Substitutions in a minibinder against a STAS domain protein

The target is a STAS domain-containing protein from Rhodobacterales, possibly just one domain of it.

Target sequence: MTRHVPLHDRLDHRSAPALLEALRAGAGDDLVLDAADVRHLGALPLQILLSAAKTRAASGRSTRLVNASDACLEMLDLFGFTPDTLTRPETWT

Starting minibinder, 63 residues: MDKYLEEQIEKLEKASDKDAPKYIKNINVYLAQLIANGSIDLDELAKLYKKAFKKAKKYLKNF

The predicted pose of the binder on its target:
């Protein structure tokens, strides 16, 4: 099964606990992160997205990030990632 | 703090702007592994992130 998770427009410290819980709840499924609304991506939510992709890869599941705006791409780049590398732990080394 | 994490932080502190993204990525990946396997909670993650980037504050602004 594939779980589709729409990301909130402001992913920051306040939203991090709910995001972590939501991604852990569906950990047995393939994951699609829909970044269409994202205007801000903080370090803590970034770590949660990375951890979600790592958990899924460990059990043979996939993660994708879709619909990222140019602004979202810039924020990812600042952290050292693209949508592709963010969701593919085999590329992190 | 783990020896690996300390090494990446030291490399980041000494890195040129060209090389900094590599060490930033290594730090972020390491921290994500810790949260993924349950070794730390979110409060601990926030403290480690702030410590890791204290001399590179531009990477803290999106906290």
């Amino acid at each position: 099964m594939t779980r589709h998770v729409p990301l909130h427009d402001r992913l920051d410290h306040r939203s991090a606990p709910a995001l972590l819980e939501a991604l852990r709840a569906g950990a047995g499924d393939d994951l699609v992160l829909d970044a269409a609304d994202v205007r801000h991506l903080g370090a803590l939510p970034l770590q949660i997205l990375l951890s979600a992709a790592k958990t899924r890869a460990a059990s043979g599941r996939s993660t994708r990030l879709v619909n990222a705006s140019d602004a979202c791409l810039e924020m990812l780049d600042l952290f050292g990632f693209t949508p592709d590398t963010l969701t593919r732990p085999e590329t992190w080394t | 703090m783990d020896k690996y994490l300390e090494e990446q932080i030291e490399k980041l502190e000494k890195a040129s702007d060209k090389d900094a993204p590599k060490y930033i990525k290594n730090i972020n990946v390491y921290l994500a592994q810790l949260i993924a396997n349950g070794s730390i909670d979110l409060d601990e993650l926030a403290k480690l992130y702030k410590k890791a980037f204290k001399k590179a504050k531009k990477y803290l602004k999106n906290f």

The site centres on the target helix that carries Ala43, Leu44, Gln47, Ile48, Leu50, Ser51 and Lys54. It also takes in the target's His13 and His40 and its hydrophobic Leu78, Phe79, Phe81 and Trp92. The binder faces it with helices 2 and 3 and a C-terminal loop.

All structures and binding changes here are a computational model's predictions, not observations. Each mutant is made from, and compared with, the current lead, meaning the best design so far.

Mutant 1. Is the pair V29W and Y49I harmful or helpful? Result: Neither, apparently; predicted binding is about the same, and the starting design remains the current lead. In binder helix 2, Trp29 lies against the target's Phe81 and Trp92, as valine does, so the larger ring finds no new partner. In helix 3, Ile49 keeps tyrosine's contact with target Ala43 and adds Leu44 and Gln47. The contacts do not explain why this brings no gain.

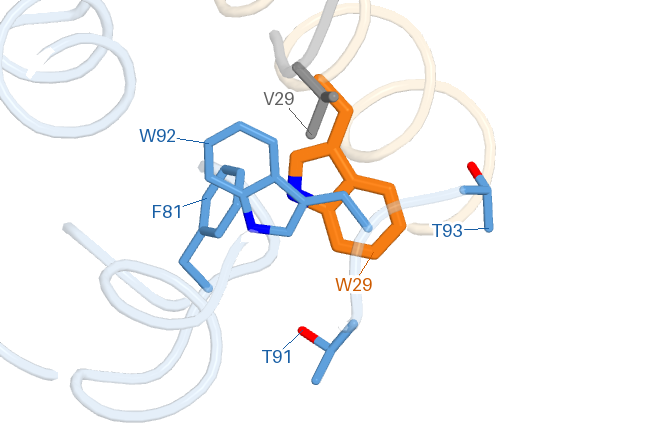
V29W, with the old side chain in gray, the new one in orange, and target Phe81, Thr91 and Trp92 in blue. Throughout, dashed lines are the polar contacts of just the one model drawn; the discussion ignores those that don't recur across predictions.

Mutant 2. Does A32E make this a weaker binder of the target? Result: Yes, far weaker in the prediction. The binder's Ala32 rests against target Leu50 while its backbone hydrogen-bonds to Gln47. With glutamate, the binder cannot be placed reliably. A spot that suits a methyl group probably lacks both the room and the water that a carboxylate needs.

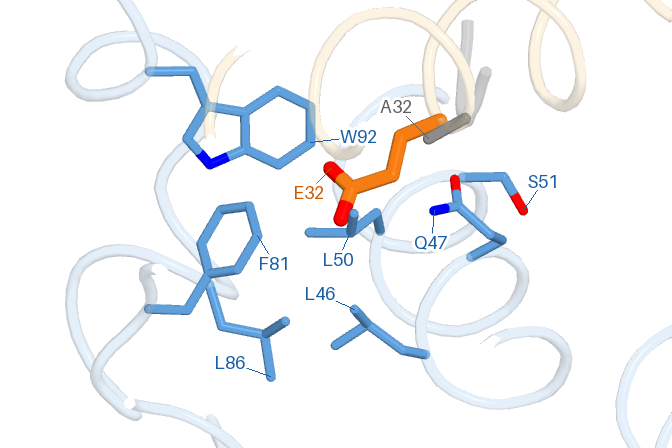
A32E laid onto the current lead's pose, with target Gln47, Leu50 and Trp92.

Mutant 3. Do K25R, A36R and Y49I together strengthen or weaken the complex? Result: They are predicted to weaken it. In the current lead, Lys25 lies along target Phe81 and Trp92 and hydrogen-bonds to the Thr91 backbone, Ala36 touches target Ser51, and Tyr49 touches target Ala43. The mutant has no dependable bound arrangement. Two bulky arginines may crowd helix 2's contact face, but no single substitution can be blamed.

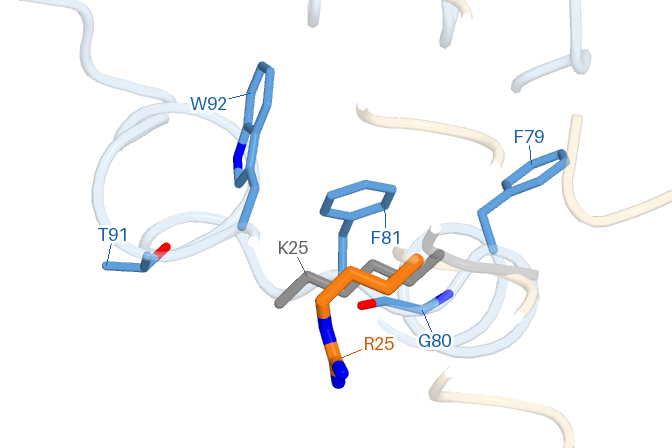
K25R laid onto the current lead's pose, with target Phe81, Thr91 and Trp92.

Mutant 4. Is I35R favourable or unfavourable for binding? Result: Neither; it looks neutral in the model and is not kept. The binder's Ile35 hydrogen-bonds through its backbone to target Arg24, whereas Arg35 bonds to target Ser51. Meanwhile, target Gln47 loses a hydrogen bond to binder Asn28 and gains one to Tyr49. These exchanges may roughly cancel.

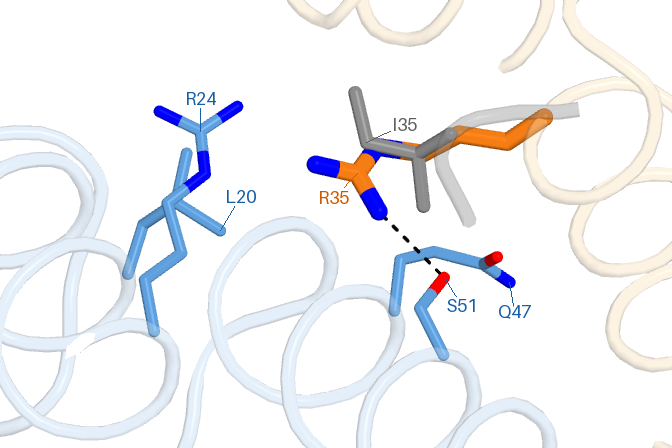
I35R with target Arg24, Gln47 and Ser51.

Mutant 5. Is N28R harmful or helpful? Result: Very harmful, according to the prediction. The binder's Asn28 hydrogen-bonds to target Gln47 and the Phe79 backbone, and sits against Phe81. Arginine leaves the binder's placement uncertain. A short amide can both donate and accept hydrogen bonds, a role that a long, charged donor probably cannot fill here.

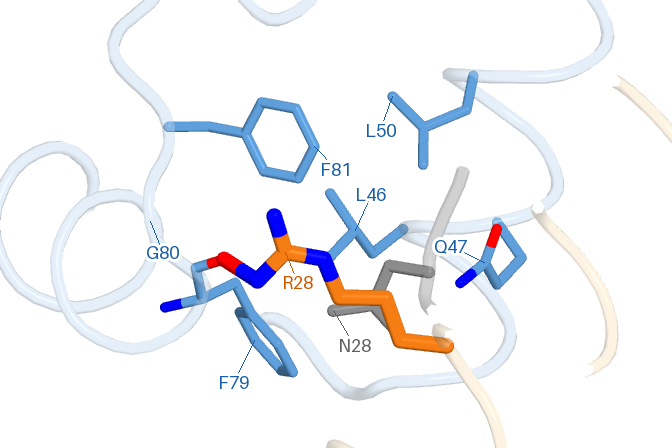
N28R with target Gln47, Phe79 and Phe81.

Mutant 6. Does K25L make this a weaker binder? Result: No, predicted binding is essentially unchanged, and the current lead stays. The binder's Leu25 still touches target Phe81 but gives up lysine's contact with Trp92 and its hydrogen bond to Thr91. Those interactions may be dispensable, or offset by a new contact between binder Gln33 and target Lys54.

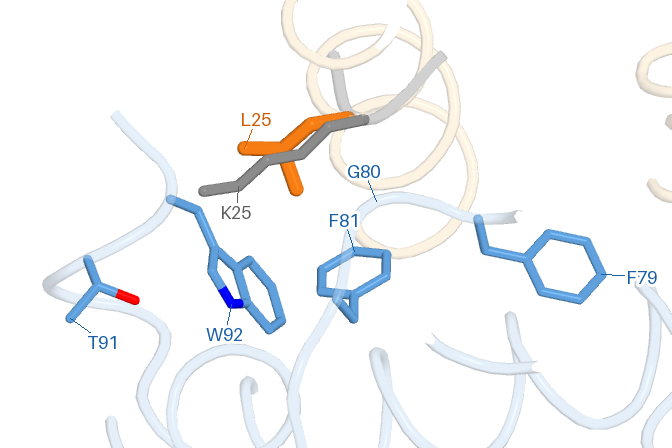
K25L with target Phe81, Thr91 and Trp92.

Mutant 7. Do Q33E and L45V strengthen or weaken the complex? Result: They do neither in the model, and are not kept. Binder residue 33 only grazes target Lys54 as either glutamine or glutamate, so the added charge yields no salt bridge. The binder's shorter Val45 holds on to target Leu44 but loses leucine's reach to Gln47, a trim that seems tolerable in this pairing.

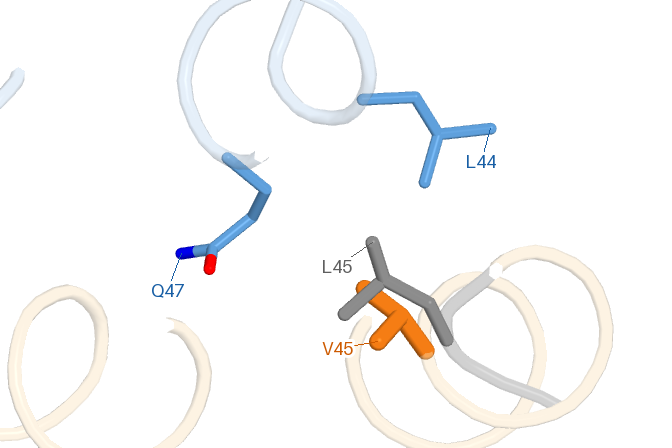
L45V with target Leu44 and Gln47.

Mutant 8. Is Y49L favourable or unfavourable for binding? Result: Favourable in the prediction, and this mutant becomes the current lead. Where binder Tyr49 meets only target Ala43, leucine nestles against Ala43, Leu44 and Gln47. The binder's loop also gains backbone hydrogen bonds, from Asn62 to target His40 and from Phe63 to target Leu44. Leucine probably fits this helical surface better than a rigid ring. Isoleucine reaches the same residues without benefit in mutant 1, so either the branching matters or V29W masks a gain there.

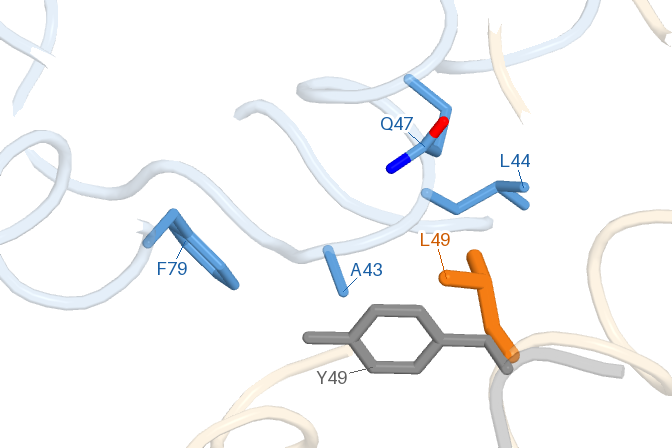
Y49L with target Ala43, Leu44 and Gln47.

Mutant 9. Is the combination of I24D, N62L and F63L harmful or helpful? Result: Very harmful to predicted binding. In the current lead, Ile24 brushes target Phe79, Asn62 meets target His40, and Phe63 lies against target His13 and Leu44, with backbone hydrogen bonds to Ala43 and Leu44. No trustworthy complex emerges for the mutant. A charge beside target Phe79 or the loss of the terminal ring could be costly, but the three effects cannot be separated.

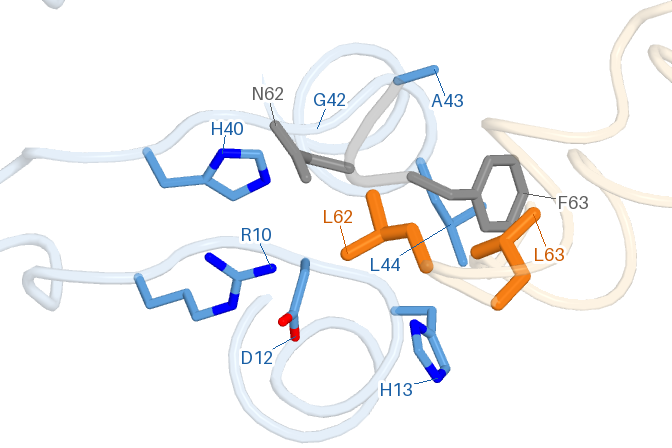
F63L and N62L laid onto the current lead's pose, with target His13, His40, Ala43 and Leu44.

Mutant 10. Do L31F and L42E make this a weaker binder? Result: Yes, far weaker, as modelled. The binder's Phe31 makes fuller contact with target Gln47 than leucine does. However, binder Leu42 sits on a nonpolar patch of target Pro17, Leu20 and Ile48, whereas Glu42 only skims Pro17, Leu20 and Leu44. Placing a charge there is a plausible cause, although neither substitution is tested alone.

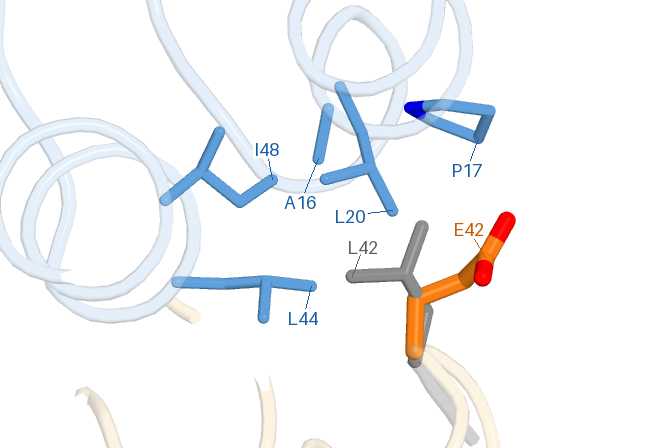
L42E with target Pro17, Leu20, Leu44 and Ile48.

Mutant 11. Do L45F and L49Y strengthen or weaken the complex? Result: They are predicted to weaken it greatly. Binder Phe45 adds target Ala43 to leucine's contacts with Leu44 and Gln47, but Tyr49 retreats to target Ala43 alone, and binder Asn62 lets go of target His40. Undoing Y49L probably accounts for part of the loss, and two rings a helical turn apart may also crowd each other.

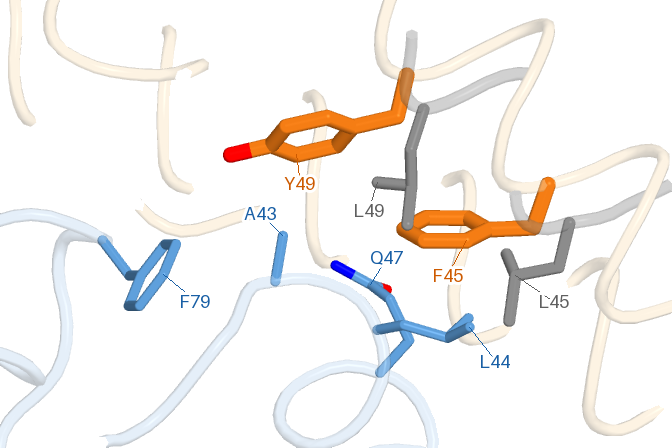
L45F and L49Y with target Ala43, Leu44 and Gln47.

Mutant 12. Is N37E favourable or unfavourable for binding? Result: Neither; the prediction looks neutral, and the current lead stays. This position in binder helix 2 makes no lasting contact with the target as either asparagine or glutamate, which probably explains why it accepts a charge.

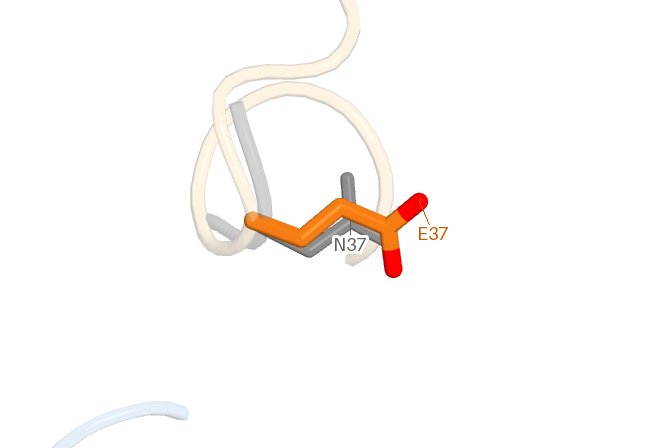
N37E, with no target residue near enough to be drawn.

Mutant 13. Is A32E harmful or helpful now that the binder carries Leu49? Result: Very harmful again, in the model. Binder Ala32 still touches target Leu50 and hydrogen-bonds through its backbone to Gln47, and glutamate again leaves no reliable placement. Better packing on helix 3 apparently cannot make up for a large, charged residue here.

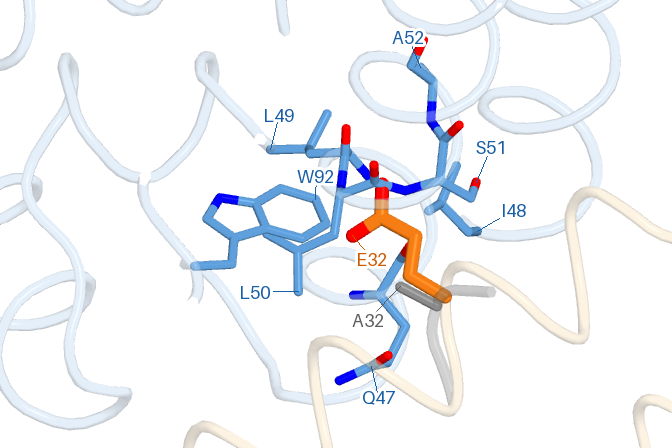
A32E laid onto the current lead's pose, with target Gln47, Leu50 and Ser51.

Mutant 14. Do I35Y, Y59F and N62G make this a weaker binder? Result: No, a stronger one by prediction, and all three pass into the current lead. Binder Tyr35 rests on target Ser51, replacing Ile35's backbone bond to target Arg24. Binder Phe59, lacking tyrosine's hydroxyl, touches target Phe79 as well as Leu78, a sensible match for that nonpolar surface. Binder Gly62 loses asparagine's packing against target His40 but keeps the backbone hydrogen bond. This mutant alone cannot apportion the credit.

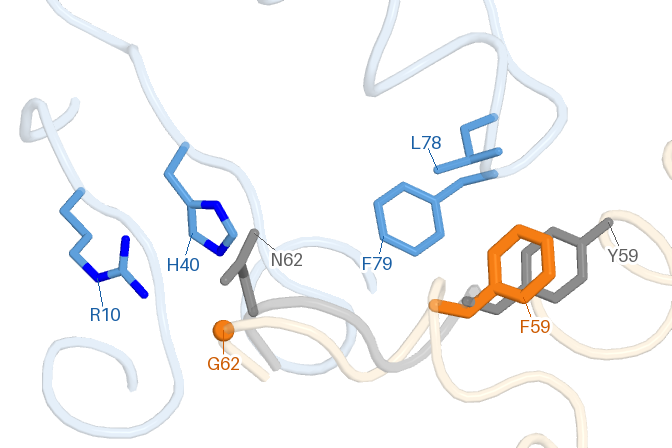
N62G and Y59F with target His40, Leu78 and Phe79.

Mutant 15. Does Y35I strengthen or weaken the complex? Result: It weakens the modelled complex, so the binder keeps Tyr35. Isoleucine recovers the backbone bond to target Arg24 but loses the contact with Ser51, and binder Asn28 loses a backbone bond to target Gln47. This single reversal shows that tyrosine contributes, perhaps because its broad ring steadies helix 2 against the target.

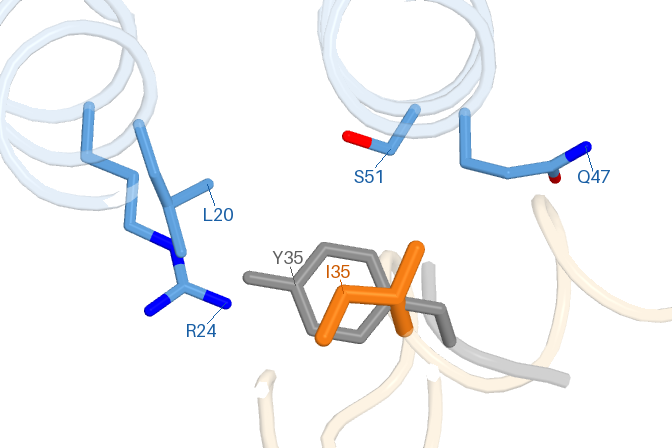
Y35I with target Arg24, Gln47 and Ser51.

Mutant 16. Are A36Q and N37E together favourable or unfavourable for binding? Result: Favourable, as predicted, and both are kept. Binder Ala36 touches target Ser51 and Lys54, whereas Gln36 lies against Lys54 alone, and binder Glu37 still makes no stable contact. Since N37E is neutral in mutant 12, glutamine is the likelier contributor, though it is never tested alone. Its longer, polar side chain may suit a neighbouring lysine, but the contacts do not clearly explain the gain.

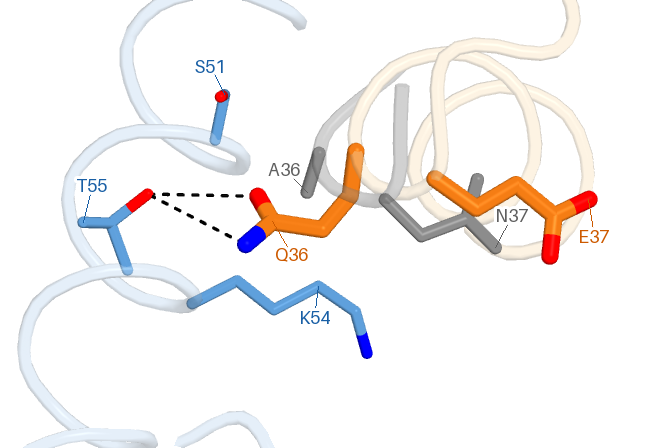
A36Q and N37E with target Ser51, Lys54 and Thr55.

The best design overall is mutant 16, which carries I35Y, A36Q, N37E, Y49L, Y59F and N62G. It is predicted to bind far better than the starting design, and its interface is modelled with confidence.

Final sequence: MDKYLEEQIEKLEKASDKDAPKYIKNINVYLAQLYQEGSIDLDELAKLLKKAFKKAKKFLKGF

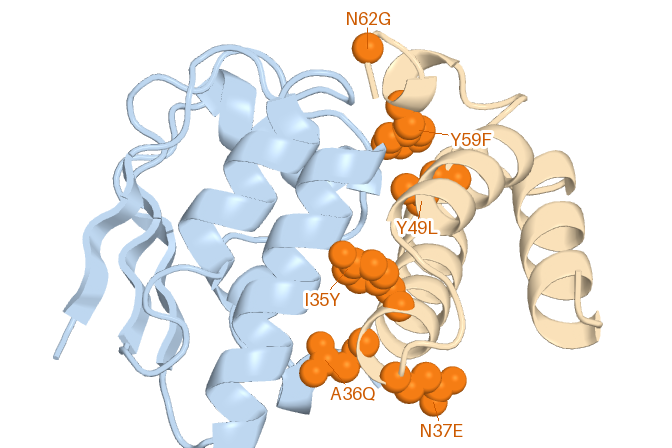
The final complex, with the target in pale blue, the binder in pale orange, and side chains that differ from the start as orange spheres.

What does this target want from a binder? On binder helix 2, the predictions favour a short amide, Asn28, linking target Gln47 to the Phe79 backbone, a small Ala32 against target Leu50, and an aromatic Tyr35 over target Ser51. On helix 3, they favour aliphatic side chains, with Leu49 against target Ala43, Leu44 and Gln47, and probably Leu42 against target Ile48. The binder's Gln36, Phe59, Gly62 and Phe63 are supported only by combined substitutions, while its positions 25, 29, 33 and 37 appear more forgiving.

The predictions argue against glutamate at binder position 32, arginine at 28, and a return to isoleucine at 35 or tyrosine at 49. Less certainly, they also disfavour a bulky ring at 45 and acidic residues at 24 and 42, which face nonpolar parts of the target.